Client: My target is UPF0102 protein DF427_08885 from a Moraxellaceae bacterium: MEWQPPFSPPSLPDRQQAGAEAELSARHHLEQHGCQFVCANYRSRRGEIDLVMTHHNRLLFIEVRMRRHEAFGGAAGSITYAKQQKVIACARAFLHHHPQFYNHDCRFDVVTLQRLQHSWQIDWLPDAFTT

My starting design is a 79-residue minibinder: MEKIFAEFFPYEEKKGIYFGLQFEYKGDFYHLPSYEYNKKTKKLKILSEPLDPDLPKSIYKSGEKYFEKQIKKYLKKLQ

Predicted complex (target, then binder):
């Protein structure tokens, strides 16, 4: 069995290179606002988490969403109940494998991004849903 | 030979560094037990237990060898 890092070339055969750019932009935005990066694209059998970060001893499970220009504001924090349950289940798997965070308060946040001409409009929505 | 693409993620704190490894095997995602490196004592410690009975022991064993190599490589860069 040969083990290697994921994908040598930066272009993945995934569907959205723009999604990868948005996630990196969200991470940098949160870092500029005092968050510390833990990991990206944490996956389990039950779901996935786009970003895991800390802020003031709080563990943040973050969903990154790109929105269309005309959908600004109205659907920014809306995540289906089914998607919320997948993120929550994946967060439980994360905590099981990383017991150093057992005493952290946890929060589920959303970061929305809208592509502008030369930049991103980024909105950080703390506590977007709960268990 | 089959290939496993694994994502290695270090997380550095003030007193220690934590390590995780996630990978896909036969359509499912798995995680190896995480590690903590204590910066003062320079000791490496396993923090969690394997919980996936469906993952073959040979995969755990080869994955742990890879994971330890990645941890050592990361720690060398900090010297």
């Amino acid at each position: 069995m040969e083990w290697q890092p994921p994908f040598s070339p930066p272009s993945l055969p995934d569907r959205q290179q723009a999604g990868a750019e948005a996630e990196l932009s969200a991470r940098h935005h949160l870092e500029q606002h005092g968050c510390q990066f833990v990991c990206a694209n944490y996956r389990s059998r039950r779901g996935e988490i786009d970003l895991v970060m800390t802020h003031h001893n709080r563990l943040l499970f973050i969903e990154v969403r790109m929105r269309r220009h005309e959908a600004f504001g109205g659907a920014a924090g809306s995540i289906t109940y089914a998607k919320q349950q997948k993120v929550i289940a994946c967060a439980r798997a994360f905590l099981h494998h990383h017991p150093q965070f057992y005493n952290h308060d946890c929060r589920f946040d959303v970061v929305t991004l809208q592509r502008l001409q030369h930049s991103w409009q980024i909105d950080w929505l703390p506590d977007a849903f709960t268990t | 030979m089959e290939k496993i693409f694994a994502e290695f993620f270090p997380y550095e704190e003030k007193k220690g560094i934590y390590f995780g490894l996630q990978f896909e095997y036969k359509g499912d995602f798995y995680h190896l037990p995480s590690y903590e490196y204590n910066k003062k004592t320079k000791k490496l410690k396993i923090l969690s237990e394997p919980l996936d009975p469906d993952l073959p022991k040979s995969i755990y064993k080869s994955g742990e060898k890879y994971f330890e190599k990645q941890i050592k490589k990361y720690l060398k860069k900090l010297q």

Where does it sit?

Consultant: Its first strand pairs with the target's Glu2 to Gln4, and its helix helps cover target Trp3. The rest of its sheet and nearby loops meet target Gln36 to Arg45 and His96 to Phe101. Every structure and outcome here is a computed prediction, with no laboratory measurement behind it.

Client: Where does the binder mutant Phe5→Gln/Gln22→Asn stand relative to the start?

Consultant: Behind it in predicted binding. Phe5 lies against target Gln4 and Pro6, while Gln22 hydrogen-bonds to the backbone of target Asn41 and Arg43. The mutant cannot be placed reliably, so its contacts are unknown. Asparagine is one carbon shorter than glutamine and may not reach that backbone, but either mutation could be responsible.

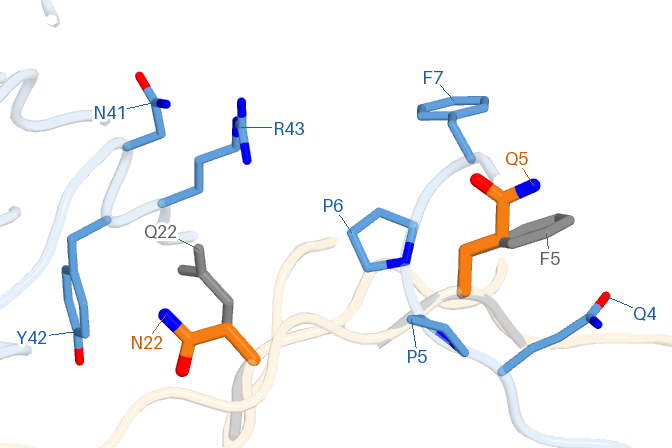
Phe5→Gln/Gln22→Asn near target Gln4, Pro6, Asn41 and Arg43, with old side chains gray, new ones orange and target residues blue. In every panel, a dashed line is a polar contact in that particular model; some don't hold up in repeat predictions, and the text doesn't count them.

Client: Does Tyr18→Asp/Leu47→Ile impair binding?

Consultant: Yes, predicted binding is impaired. Tyr18 rests on target Gln100 and Leu47 on target Pro99, and no dependable arrangement emerges for their replacements. Trading a broad ring for a short acid, while moving the branch point at position 47, may loosen the fit against this target loop.

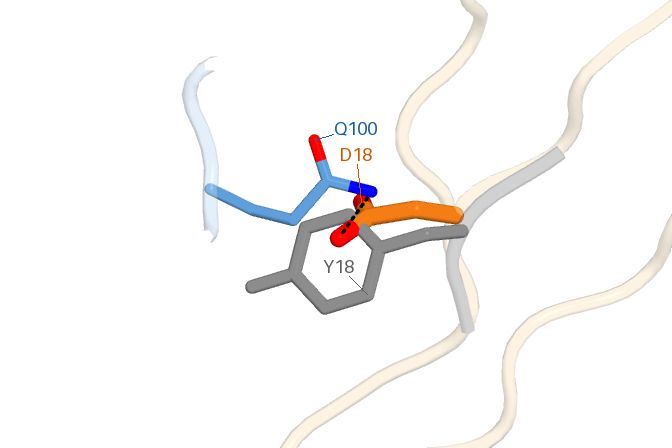
Tyr18→Asp beside target Gln100.

Client: Does Phe5→Thr/Phe9→Val/Ser48→Tyr bring about stronger binding?

Consultant: No, modelled binding weakens. The mutations remove the rings covering target Gln4 and Pro6 and target Cys39, Tyr42 and His98, and add one where Ser48 only grazes target His96, His97 and Pro99. The new placement is uncertain, so lost coverage and crowding are only possibilities.

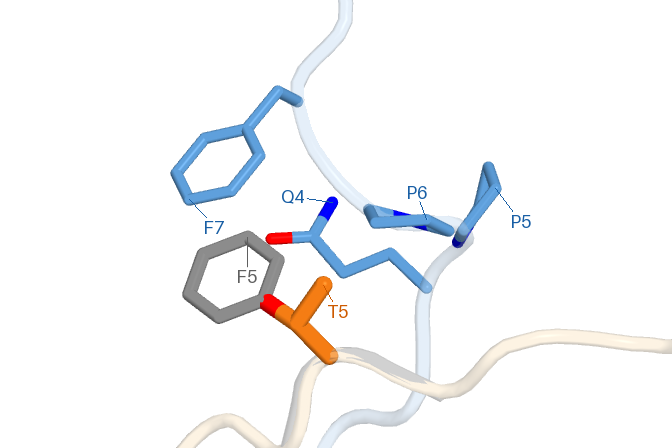
Phe5→Thr alongside target Gln4 to Phe7.

Client: How does Lys3→Arg/Glu7→Ile/Tyr18→Ala look for binding?

Consultant: Poor; binding is expected to deteriorate. In the start, Lys3 touches target Glu2, Glu7 forms a salt bridge with target Arg43, and Tyr18 meets target Gln100. There is no trustworthy complex to inspect, but isoleucine cannot form that bridge and alanine has little of tyrosine's surface.

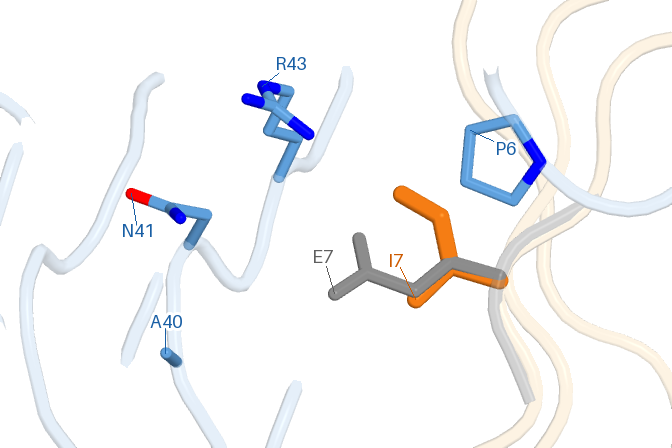
Glu7→Ile with target Pro6, Ala40, Asn41 and Arg43.

Client: Is binding worse or better with Phe5→Asn/Phe9→Met/Ser58→Lys?

Consultant: Far better in the prediction, and this becomes the running best. Asn5 keeps the contact with target Pro6 and hydrogen-bonds to target Gln4, which phenylalanine only leaned on. Met9 retains target Cys39 but lacks Phe9's contacts with target Tyr42 and His98. Position 58 has no lasting target contact either way, and binder Tyr11 and Glu12 let go of target Gln36. Matching an amide to a polar partner may explain the gain, though no mutation is isolated.

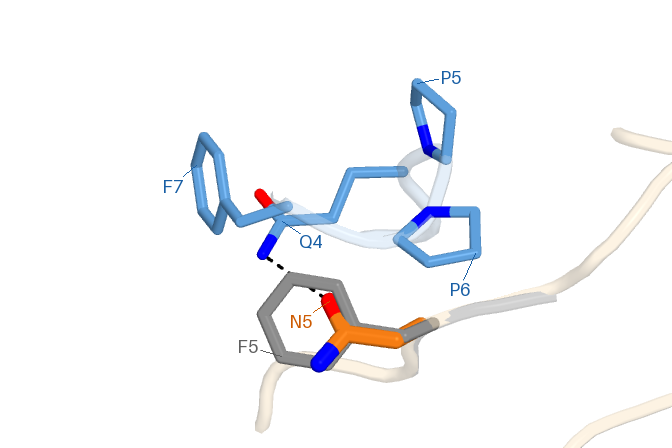
Phe5→Asn alongside target Gln4 to Phe7.

Client: Which better describes Gln22→Leu/Phe29→Trp: a stronger binder than the running best, or a weaker one?

Consultant: A much weaker one, as computed, with no convincing docked position. Leucine's side chain cannot reproduce Gln22's hydrogen bonds to the backbone of target Asn41 and Arg43. Tryptophan may also be too large where Phe29 fits against target Arg43 and Ser44.

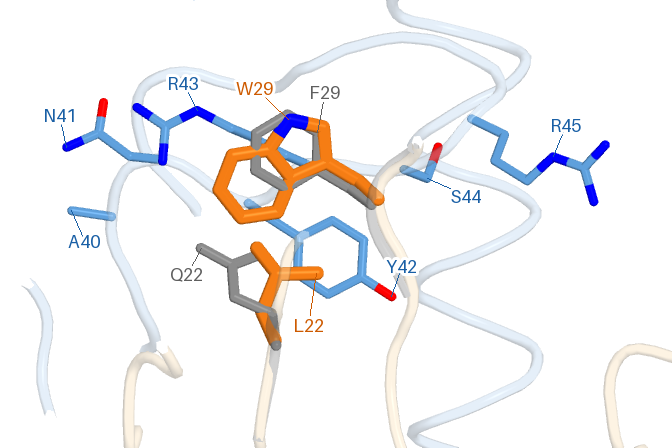
Gln22→Leu/Phe29→Trp beside target Ala40 to Arg45.

Client: Where does Ser34→Tyr/Leu51→Tyr stand against the running best?

Consultant: Behind it in predicted binding. Tyr34 lies against target His97 and His98 but gives up serine's hydrogen bond to the backbone of that His97. Tyr51 loses leucine's hold on target Ala93, His96 and His97, and binder Ser48 also leaves target His97. This end of the target helix seems to suit smaller side chains.

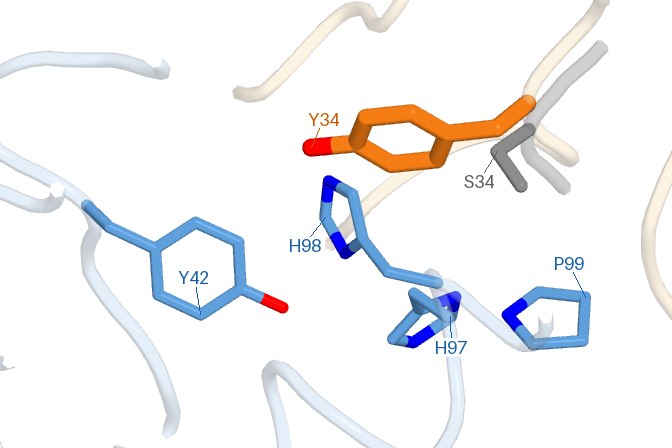
Ser34→Tyr with target Tyr42, His97, His98 and Pro99.

Client: Does Lys3→Leu/Ser48→Glu impair binding?

Consultant: Yes, severely, according to the prediction. Lys3 sits against target Glu2 and Ser48 against target His97, while the mutant's contacts are unresolved. Removing a positive charge beside an acid could hurt, as could fitting a longer, charged side chain into serine's space.

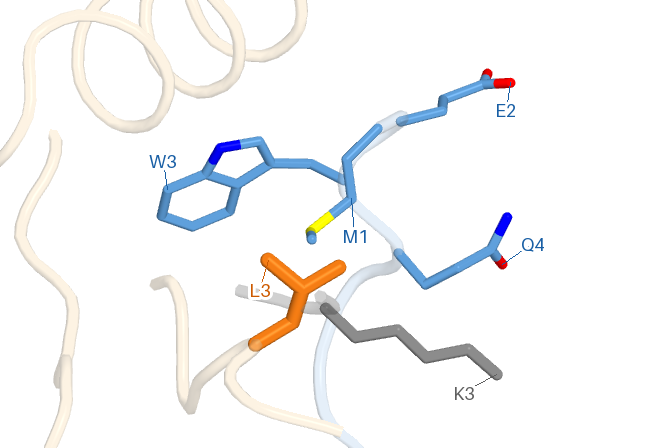
Lys3→Leu alongside target Met1 to Gln4.

Client: Does Asp28→Leu/Gly63→Pro give stronger binding than the running best?

Consultant: No, computed binding weakens sharply, leaving no reliable complex. Asp28 forms a salt bridge with target Arg45, which leucine cannot do. Gly63 just brushes target Trp3, but proline lacks the backbone hydrogen donor a helix needs and may distort the binder helix covering that tryptophan.

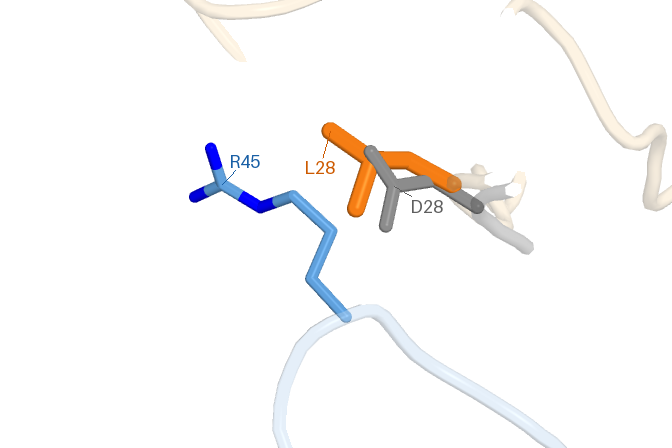
Asp28→Leu beside target Arg45.

Client: How does His31→Val/Ser48→Asn look?

Consultant: Very poor; predicted binding falls a long way. His31 nestles against target Tyr42 and His97 and hydrogen-bonds to the backbone of target Arg43. In the mutant the binder shifts: Val31 meets target Ala82, Lys83 and Lys86, and Asn48 loses serine's contact with target His97. Binder Met9 leaves target Cys39, Tyr11 moves from target Val38 and Phe101 to Arg43 and Ser44, and binder Glu13 pairs with target Arg45. A polar group at position 31 may help hold the original alignment.

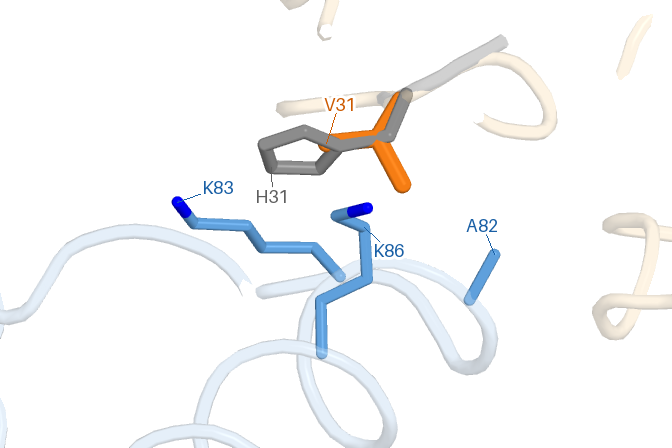
His31→Val with target Ala82, Lys83 and Lys86.

Client: Is binding worse or better with His31→Tyr/Tyr66→Asn?

Consultant: Much worse, as modelled, and the binder's position is uncertain. Tyrosine may be too long for His31's place among target Tyr42, Arg43 and His97. Meanwhile, Asn66 lacks the ring that lies against target Trp3 and Gln4, so separate parts of the interface change together.

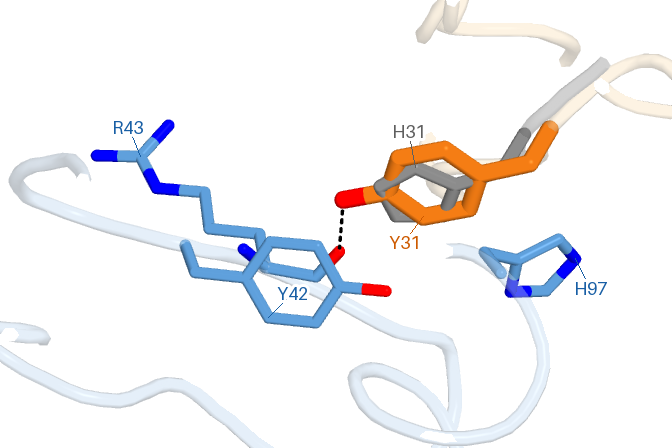
His31→Tyr with target Tyr42, Arg43 and His97.

Client: Is His31→Asn/Glu68→Lys a stronger binder than the running best, or a weaker one?

Consultant: A stronger one by prediction, so both mutations carry forward. Asn31 keeps histidine's contact with target Tyr42 and its bond to the backbone of target Arg43. It leaves target His97 but makes a hydrogen bond to that Tyr42. Binder Phe29 gains a backbone bond with target Arg45, and binder Ser34 and Ser48 settle against target His97 and His96 respectively, though Leu51 loses target His97. A compact amide may let the strand seat more closely. Position 68 has no steady target contact before or after, but its charge reversal could contribute.

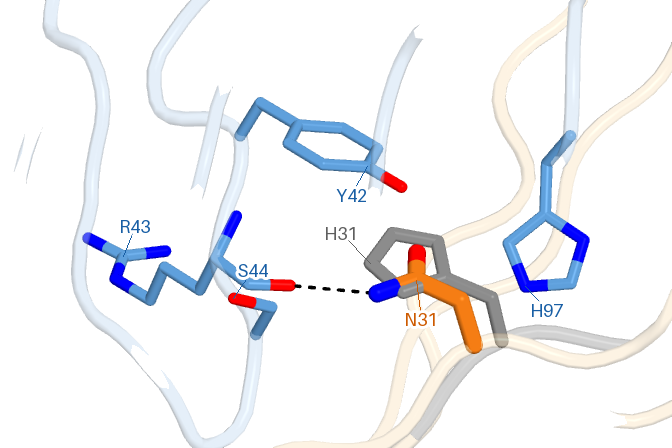
His31→Asn with target Tyr42, Arg43, Ser44 and His97.

Client: Where does Phe29→Ala/Asn31→Met stand relative to the running best?

Consultant: Far behind in expected binding, with no credible placement. Alanine could keep the backbone bond to target Arg45, but it removes the ring lying on target Arg43 and Ser44. Methionine lacks the amide that bonds to target Tyr42 and Arg43. Either loss could unseat the binder's third strand.

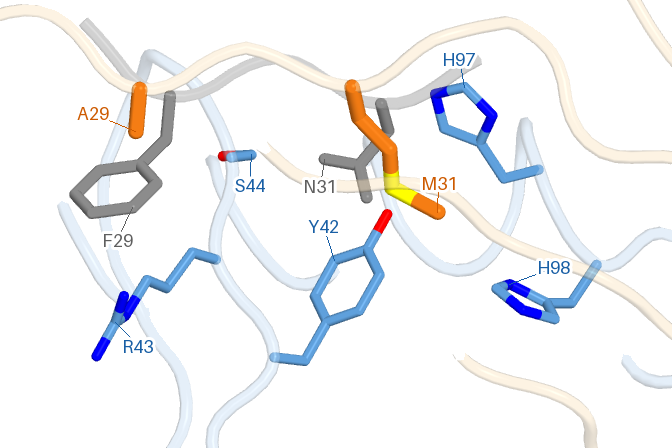
Phe29→Ala/Asn31→Met with target Tyr42 to Ser44, His97 and His98.

Client: Does Leu21→Tyr/Gly63→Asn impair binding?

Consultant: Yes, modelled binding suffers. Leu21 rests on target Trp3 and Gly63 skims it, yet neither larger replacement keeps a steady target contact. Binder Met1 and Glu2 also lose packing against the target's first residues, although binder Pro33 gains target His97. The space around target Trp3 may not accept more bulk.

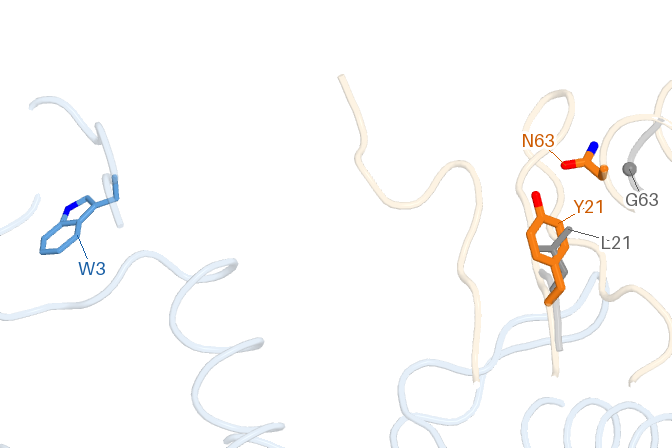
Leu21→Tyr/Gly63→Asn near target Trp3.

Client: Does Glu2→Leu/Asn5→Asp/Phe23→Trp strengthen binding?

Consultant: No, predicted binding drops steeply, and the new contacts cannot be read. Binder Glu2 touches target Met1 and pairs with the backbone of target Glu2. Asn5 bonds to target Gln4, and Phe23 meets target Trp3. Aspartate swaps asparagine's hydrogen donor for a charge, and tryptophan may crowd target Trp3, but the effects cannot be separated.

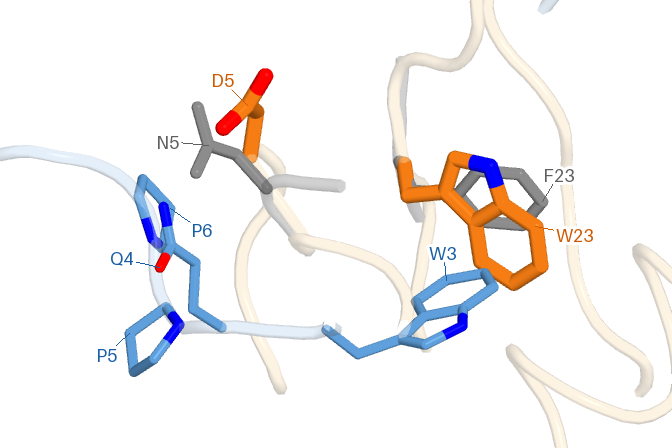
Asn5→Asp/Phe23→Trp alongside target Trp3 to Pro6.

Client: How does Phe8→Leu/Gly16→Ala look for binding?

Consultant: Promising: computed binding improves, making this the running best. Neither position holds a target contact before or after, and binder Asp28 loses its salt bridge with target Arg45, so the contacts do not explain the gain. An effect on the binder's own sheet is possible, since alanine restricts the backbone more than glycine.

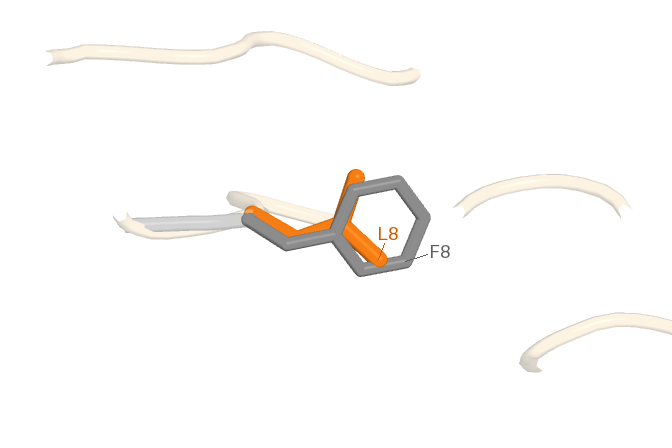
Phe8→Leu, with no target residue close enough to be drawn.

Client: Is binding worse or better with Glu7→Leu/Gln22→Trp/Glu49→Ser?

Consultant: Far worse in the prediction, which offers no dependable complex. Glu7 lies on target Pro6, Gln22 bonds to the backbone of target Asn41 and Arg43, and Glu49's backbone bonds to target His96. Every mutant replacing Gln22 falls behind, suggesting that its length and amide both matter, though it never changes alone.

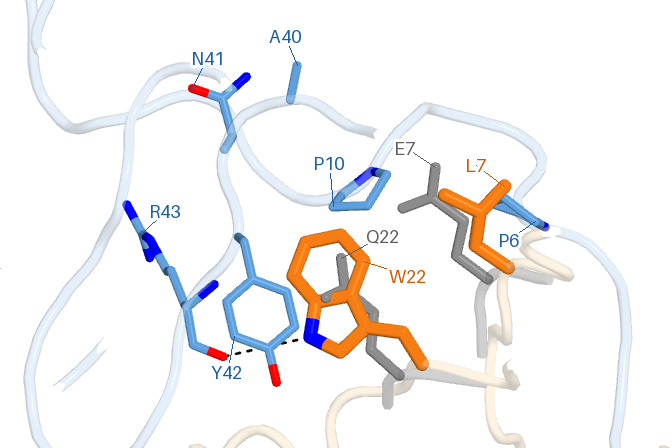
Glu7→Leu/Gln22→Trp with target Pro6, Pro10 and Ala40 to Arg43.

Client: Which design is best overall?

Consultant: The one carrying Phe5→Asn/Phe8→Leu/Phe9→Met/Gly16→Ala/His31→Asn/Ser58→Lys/Glu68→Lys. Its interface is confidently modelled, and it is predicted to bind far better than the start. Its sequence is: MEKINAELMPYEEKKAIYFGLQFEYKGDFYNLPSYEYNKKTKKLKILSEPLDPDLPKKIYKSGEKYFKKQIKKYLKKLQ

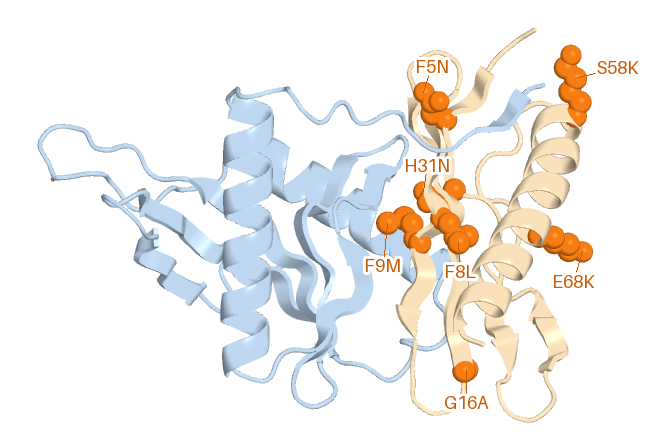
The whole final complex, with the target pale blue, the binder pale orange and side chains that differ from the start as orange spheres.

Client: What does this target want from a binder?

Consultant: The predictions favor a first strand that pairs with target Glu2 and Gln4 through the backbone of binder positions 2, 4 and 6, with a small neutral amide at 5. Target Trp3 is best surrounded by binder Ile4, Ala6, Phe23, Ile59 and Tyr66, with a hydrogen bond from Ser62.

Along target Asn41 to Arg45, they favor amides sized to reach the backbone, binder Gln22 and Asn31. Rings at binder 29 and 30 add packing, and binder Asp52 and Asp54 pair with target Arg45. Binder Met9 covers target Cys39 and, in the final design, Tyr42, while binder Tyr11 covers target Phe37, Val38 and Phe101. Near target His96 to Gln100, they favor small polar serines at binder 34 and 48, leucines at 47 and 51, and tyrosine at 18.

Because the mutations come in groups, each preference is an inference. On that basis, the predictions argue against replacing Gln22, putting nonpolar or larger residues at 31, adding bulk around target Trp3 or His97, and placing proline in the binder's helix.